Replacements in a nanobody designed against a Gammaproteobacteria S9 peptidase

The target was the peptidase S9 prolyl oligopeptidase catalytic domain-containing protein from a Gammaproteobacteria bacterium.

Target sequence: MIVVSAANSGNDANVLDRREPLAVLAAHNVLQRYRIDPSRVYVGGFSGGSRVALRLALGYPDLFHAALLNAGSDPIGDAQIPLPPVPLFHQFQESTRLVYLTGKNDNEHLDQDARSRRSMQDWCVFDVAIKTMPWIGHEAADPTEFDRALTALTGDRREADKLGGCRAHIETQLAAQLREVEDLIANNKSEQARAALSKIDARYGGLAAPRSIELAEKIDPADAGRRARRD

Starting nanobody, numbered sequentially along the chain: QVQLQESGGGLVQAGGSLRLSCAASGSTFSKNYVTWYRQAPGKQREWVATMLPDGFTDYASSVEGRFTLSRDNAKNTVYLQMNSLKPEDTAVYYCNLKKGSKDYWGQGTQVTVSS

Here is the predicted structure of the unmutated complex.
Amino acid sequence: MIVVSAANSGNDANVLDRREPLAVLAAHNVLQRYRIDPSRVYVGGFSGGSRVALRLALGYPDLFHAALLNAGSDPIGDAQIPLPPVPLFHQFQESTRLVYLTGKNDNEHLDQDARSRRSMQDWCVFDVAIKTMPWIGHEAADPTEFDRALTALTGDRREADKLGGCRAHIETQLAAQLREVEDLIANNKSEQARAALSKIDARYGGLAAPRSIELAEKIDPADAGRRARRD
Amino acid sequence: QVQLQESGGGLVQAGGSLRLSCAASGSTFSKNYVTWYRQAPGKQREWVATMLPDGFTDYASSVEGRFTLSRDNAKNTVYLQMNSLKPEDTAVYYCNLKKGSKDYWGQGTQVTVSS
Repeated sequence: MIVVSAANSGNDANVLDRREPLAVLAAHNVLQRYRIDPSRVYVGGFSGGSRVALRLALGYPDLFHAALLNAGSDPIGDAQIPLPPVPLFHQFQESTRLVYLTGKNDNEHLDQDARSRRSMQDWCVFDVAIKTMPWIGHEAADPTEFDRALTALTGDRREADKLGGCRAHIETQLAAQLREVEDLIANNKSEQARAALSKIDARYGGLAAPRSIELAEKIDPADAGRRARRD
Repeated sequence: QVQLQESGGGLVQAGGSLRLSCAASGSTFSKNYVTWYRQAPGKQREWVATMLPDGFTDYASSVEGRFTLSRDNAKNTVYLQMNSLKPEDTAVYYCNLKKGSKDYWGQGTQVTVSS
């Protein structure tokens, strides 16, 4: 097992500008130097680093196949963490494991985890495990609790028979909402179309691409012209 | 006032099964953490299993695969099904309910596993 931590990735680093790129680069460098099983590359962190780990697992499911979320998590979708495009999100649902690891006395982060897990259920993410630390609060896992969490990360994937039906329901709802925007555009209701499309983008993120982008251009041809002149 | 009552302990041969119960009054299990601990004579209290408010469960490595938590909301009772019992499982078993930052304990129930 190789453990990698990127330099200059402390709590002062911006999540999107520094901590995520540094983690991806570090994984890439290890893969270049060592014979690594690509299906056994994992990401983890504590507190703020755990929130970064969740974002990495969601955004790069072709690189990171499990996330250890030690005392830090967020909901996905619904303008929280944007969902990636369909091919990547399908891979996340099918092959990524999430392990939540939070101290029993860490009420704030237990509440965050509950909201995060609710969003996983809402978005058909079923390969979720919880490991408790029965005696501690907001602390990084000790070696014993870390070993239990690592075993959960590398264990057999739970079968999700309900994934197909759950996913189909979400995709049917998205398609219907996009058709509503198309109808509003066809009836010259640009303000209503823009509002409806903004709600779609906030909820679905990258799942709505590229169609949501195409519809945005149809709604505001004059705005697209103004943007082009500015460039 | 929150009160917990454990029951279902007893003497059983190795390989046997028991089902422990923890009944609560003054609070509900569906909103709170429920944990089973055990303590053998001369040993420290050991964590056994936890059920989270949303129904997720976690188990100590020594009991995983053999013990199962469940909840009956109508009876406000949590169960610990213990299968494939070993002499090492001999202990007093305690139910704990965590409500916010407060912990509530039952009196315990004795489990004895003979070889």

All structures and binding effects described here, however plausible, were computed rather than measured.

1. Our calculations indicated that F56S strongly disfavored complex formation. In the parent sequence, CDR2 residue Phe56 lay against the target's Val128, Ile130 and Arg117. With serine, no reliable pose emerged, probably because so small and polar a side chain could not cover this largely hydrophobic strand surface.

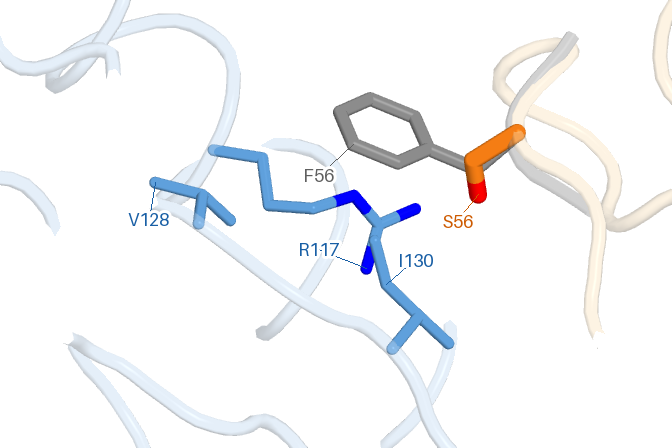
F56S overlaid on the parent's pose near target Arg117, Val128 and Ile130, with the old side chain gray, the new one orange and target residues blue. The close-ups each come from a single predicted structure, whose polar contacts are dashed; the description keeps to bonds found in a majority of the models.

2. The pair T50K and D58L was predicted to fall far short of the parent sequence. In CDR2, Thr50 had rested against target Thr132, while Asp58 formed salt bridges with Lys131 and Arg148 and hydrogen bonds to Thr132, including its backbone. The variant could not be placed with confidence. Adding a positive charge and removing a negative one plausibly clashed with this basic surface, though neither effect was isolated here.

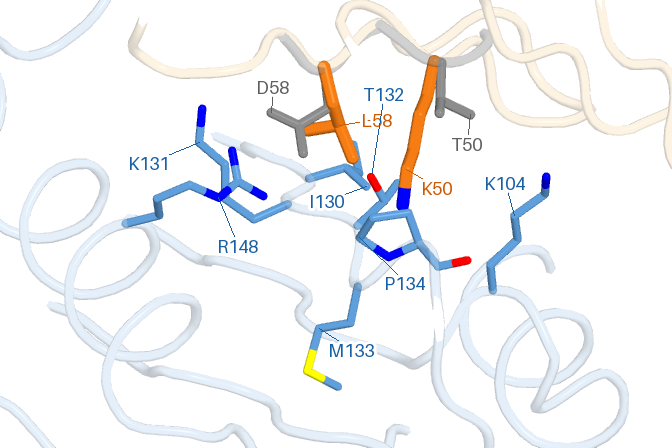
T50K and D58L overlaid on the parent's pose, with target Lys104, Lys131, Thr132 and Arg148 among the residues shown.

3. The D54Y replacement sharply reduced predicted affinity. Asp54, in CDR2, had formed a salt bridge with Arg117 on a target helix. Tyrosine, bulky and uncharged, could not preserve that pairing, which may explain why the binding mode became uncertain.

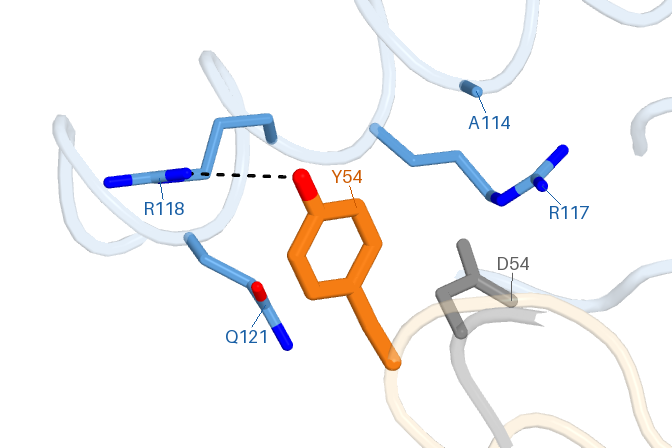
D54Y beside target Ala114, Arg117, Arg118 and Gln121.

4. Binding was modelled for D58P, which hurt it badly and left no dependable pose. Proline lacked the carboxylate that had engaged target Lys131, Thr132 and Arg148, and its ring may also have distorted the CDR2 backbone.

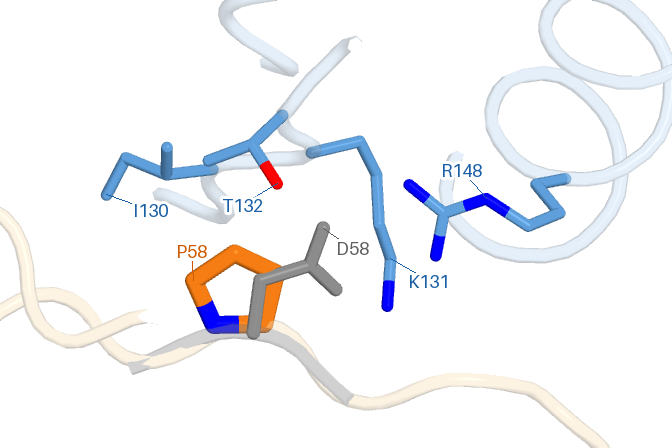
D58P overlaid on the parent's pose near target Ile130, Lys131, Thr132 and Arg148.

5. The F56E variant showed reduced predicted binding, and its placement was unresolved. Glutamate might have seemed a partner for target Arg117, but phenylalanine had also covered Val128 and Ile130. A charge was presumably a poor match for those nonpolar side chains.

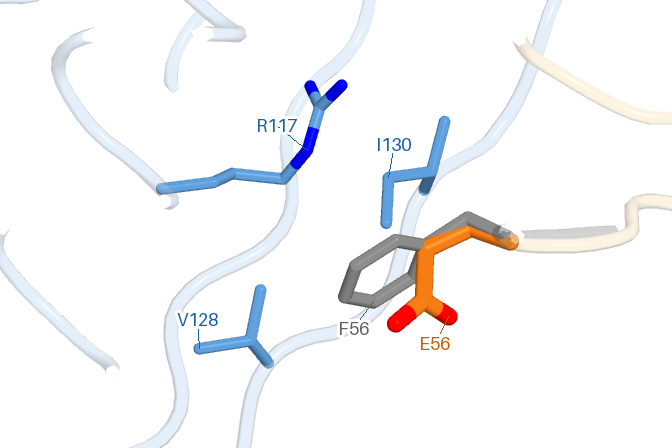
F56E overlaid on the parent's pose near target Arg117, Val128 and Ile130.

6. According to the calculations, K98S disfavored complex formation. Lys98, in CDR3, had lain along target Lys104 and hydrogen-bonded to its backbone and to Asn107. Serine was probably too short to reach these partners, and no convincing complex was obtained.

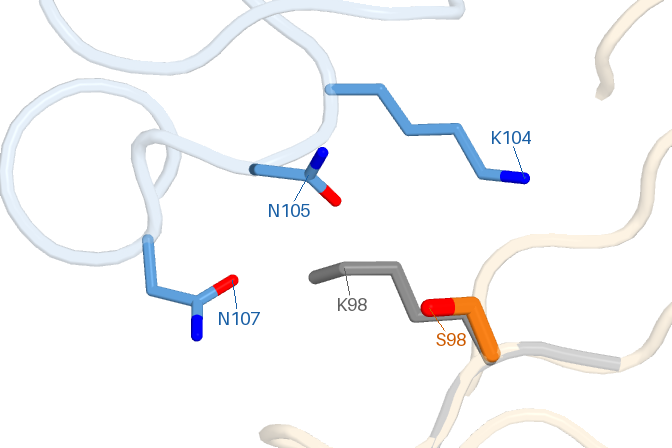
K98S overlaid on the parent's pose near target Lys104, Asn105 and Asn107.

7. T35P underperformed the parent sequence in the predictions. The CDR1 residue Thr35 had hydrogen-bonded to target Lys104, whereas the variant gave no trustworthy pose. Proline removed the hydroxyl and the backbone NH, so either the lost contact or a disturbed nanobody fold could have been responsible.

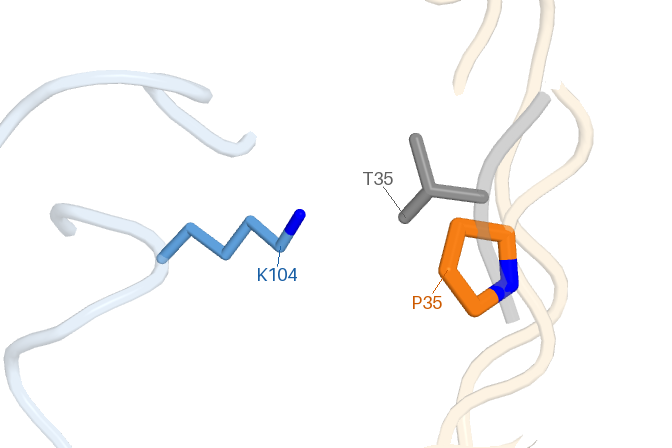
T35P beside target Lys104.

8. The D103E replacement enhanced predicted affinity. Both aspartate and glutamate at this CDR3 position formed a salt bridge with Lys104 in a target loop. The extra methylene may have let the charges meet more comfortably, although the contacts alone did not explain the gain. This variant became the parent sequence.

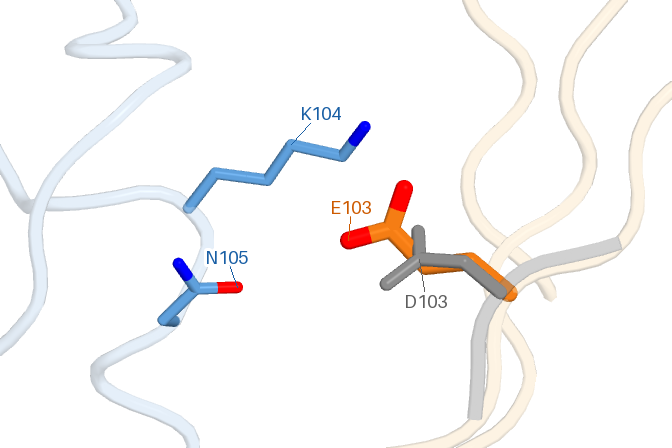
D103E beside target Lys104 and Asn105.

9. When binding was computed for K98L, it suffered severely, and no pose was credible. Leucine offered nonpolar bulk but could not reproduce the hydrogen bonds from lysine to the target's Lys104 backbone and Asn107. Together with the serine result, this suggested a need for both reach and a polar tip.

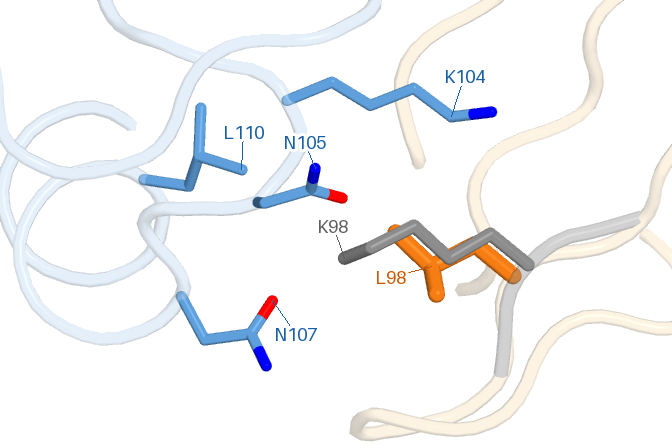
K98L beside target Lys104, Asn105, Asn107 and Leu110.

10. The D58L variant showed greatly reduced predicted binding, with no well-defined complex. In the parent sequence, Asp58 touched target Ile130 as well as making its polar contacts with Lys131, Thr132 and Arg148. Leucine could have supplied only packing. This replacement was therefore damaging even without T50K.

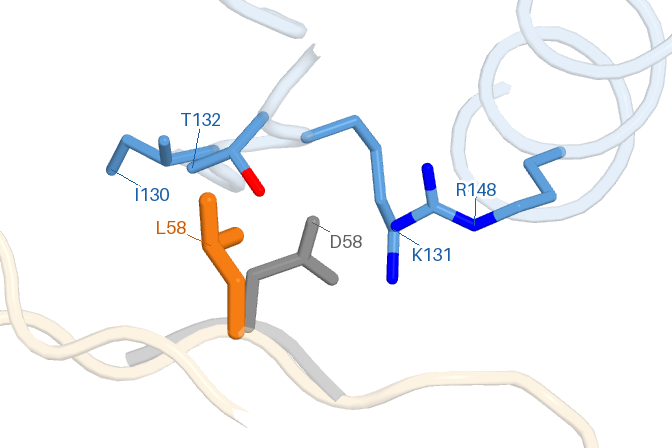
D58L overlaid on the parent's pose near target Ile130, Lys131, Thr132 and Arg148.

11. Our calculations indicated that F56E, now alongside Glu103, disfavored complex formation. The nanobody adopted a different pose, in which Glu56 had no consistent contact with the target. The packing against Arg117, Val128 and Ile130 was gone, again suggesting that an acid did not suit this patch.

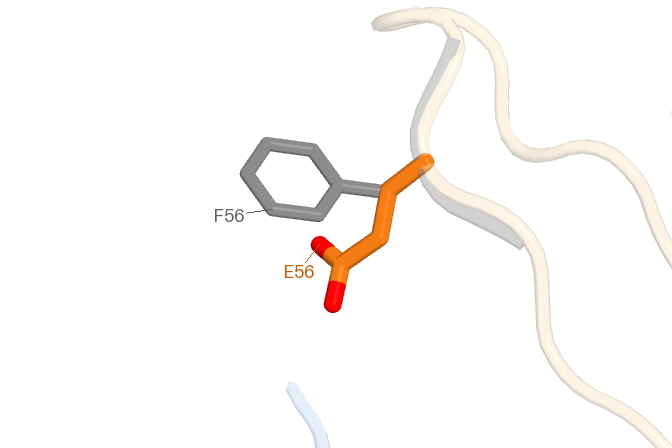
F56E with the parent nanobody overlaid on the variant's pose, with no target residue near enough to draw.

12. F56Y with D58N was predicted to perform far below the parent sequence, and the pose was indeterminate. Tyrosine added a hydroxyl to the ring that had covered target Val128 and Ile130, while asparagine removed the charge that had paired with Lys131 and Arg148. The lost charge would fit the other results at position 58, but tyrosine could also have contributed.

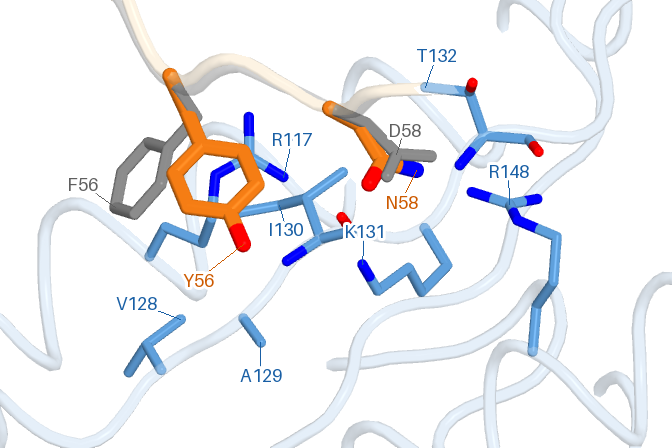
F56Y and D58N overlaid on the parent's pose near target Arg117, Val128 through Thr132, and Arg148.

13. The L52I replacement raised predicted affinity. Leucine and isoleucine at this CDR2 position both sat against target Ile130, so the contacts offered no clear explanation. Branching closer to the backbone may have improved the fit or steadied the loop. Ile52 joined Glu103 in the parent sequence.

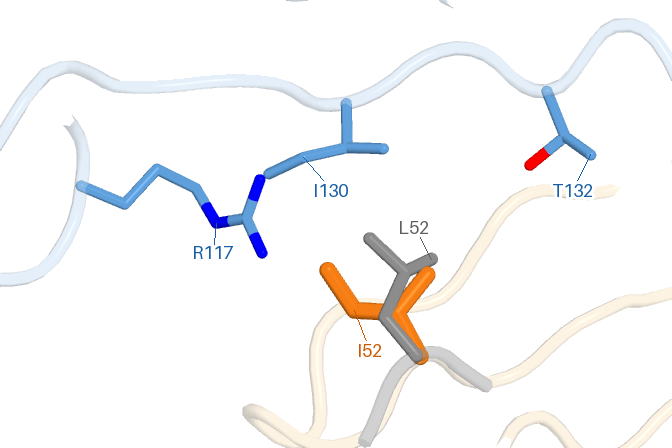
L52I beside target Arg117, Ile130 and Thr132.

14. Binding was modelled for Y59Q with G100L, which together hurt it. In CDR2, the backbone of Tyr59 had hydrogen-bonded to target Arg148, which Gln59 only grazed. In CDR3, glycine and leucine alike made marginal contact with target Asn107. Binder Asp58 also lost its packing against Thr132. The CDR2 contacts may have loosened, but the cost could not be assigned to either replacement.

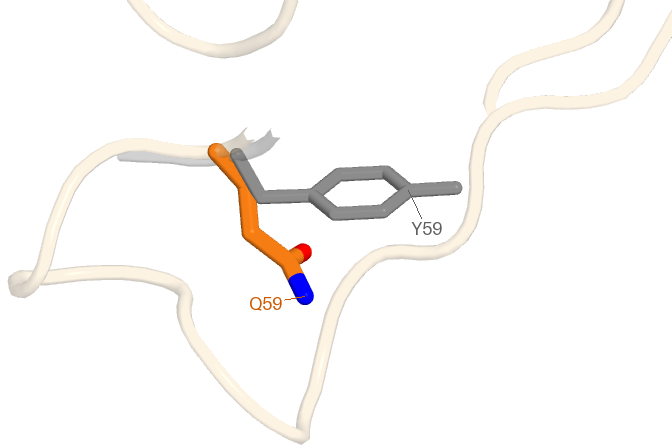
Y59Q, with no target residue near enough to draw.

15. The variant combining Y33W and F56L showed greatly improved predicted binding. In CDR1, Tyr33 had contacted target Leu110, and the larger tryptophan reached Lys104 as well. Leu56 kept phenylalanine's contacts with Val128 and Ile130, suggesting that this patch did not require an aromatic ring.

Elsewhere, binder Thr50 gained a hydrogen bond to Thr132, Ile52 settled against Arg117, and Asp58 regained contact with Ile130, while binder Ser101 lost a hydrogen bond to Asn107. The interface may have seated more snugly, but neither replacement could be credited alone. Both entered the parent sequence.

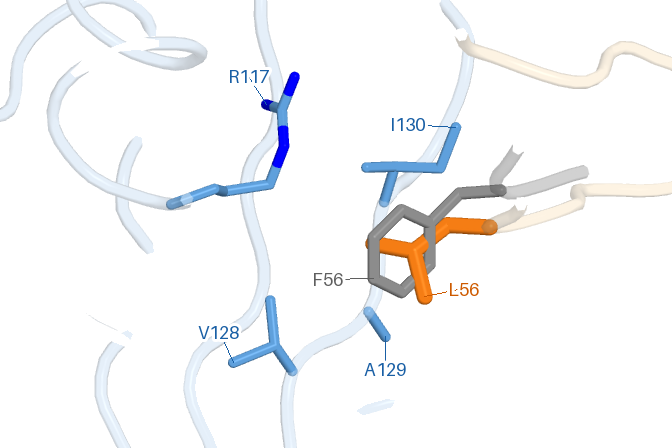
F56L beside target Arg117, Val128, Ala129 and Ile130.

16. Our calculations indicated that D54E was roughly neutral toward complex formation. Glutamate kept the salt bridge to target Arg117 and added some packing against it. Given the tyrosine result, charge appeared to matter more here than exact length. The parent sequence retained Asp54.

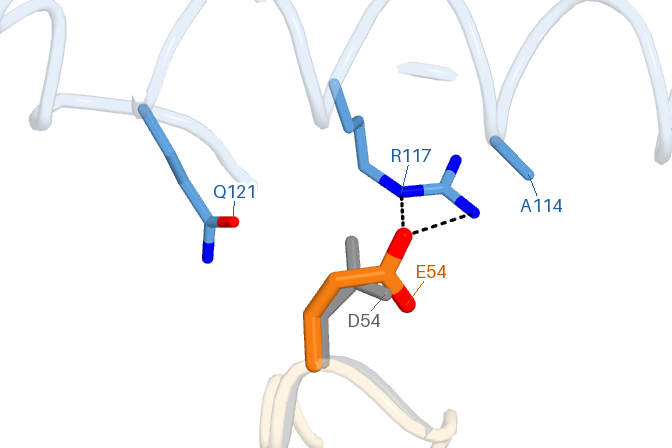
D54E beside target Ala114, Arg117 and Gln121.

The best design overall carried Y33W, L52I, F56L and D103E. It was predicted to bind far better than the starting nanobody, with a confidently modelled interface.

Final sequence: QVQLQESGGGLVQAGGSLRLSCAASGSTFSKNWVTWYRQAPGKQREWVATMIPDGLTDYASSVEGRFTLSRDNAKNTVYLQMNSLKPEDTAVYYCNLKKGSKEYWGQGTQVTVSS

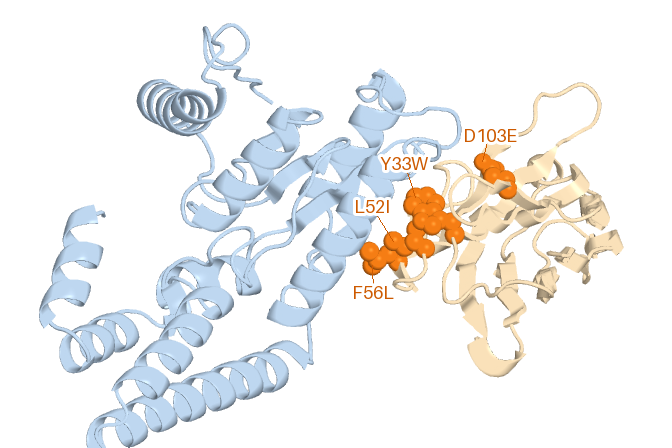
The final complex, with the target pale blue, the nanobody pale orange and side chains differing from the start as orange spheres.

For this target, the predictions favored acidic side chains facing its basic residues: aspartate at binder position 58 for Lys131, Thr132 and Arg148, either acid at 54 for Arg117, and glutamate at 103 for Lys104. Between these anchors they favored nonpolar packing, with isoleucine at 52 against Ile130 and Arg117. Leucine at 56, covering Val128 and Ile130, and tryptophan at 33, spanning Leu110 and Lys104, were favored as a pair.

Lysine was preferred at 98, where it lay along target Lys104 and hydrogen-bonded to Asn107. Binder Tyr37 and Asn96 also hydrogen-bonded to Lys104, and framework residues Tyr37 and Trp47 covered the target loop containing Pro134 and Trp135, though these positions were never varied. Binder Thr50 and Tyr59 added hydrogen bonds to Thr132 and Arg148.

The predictions argued against removing the charge at 54 or 58, placing serine or glutamate at 56, exchanging Lys98 for a short or purely nonpolar side chain, and introducing proline at 35 or 58. They favored modest changes of size and shape that preserved each contact's chemistry.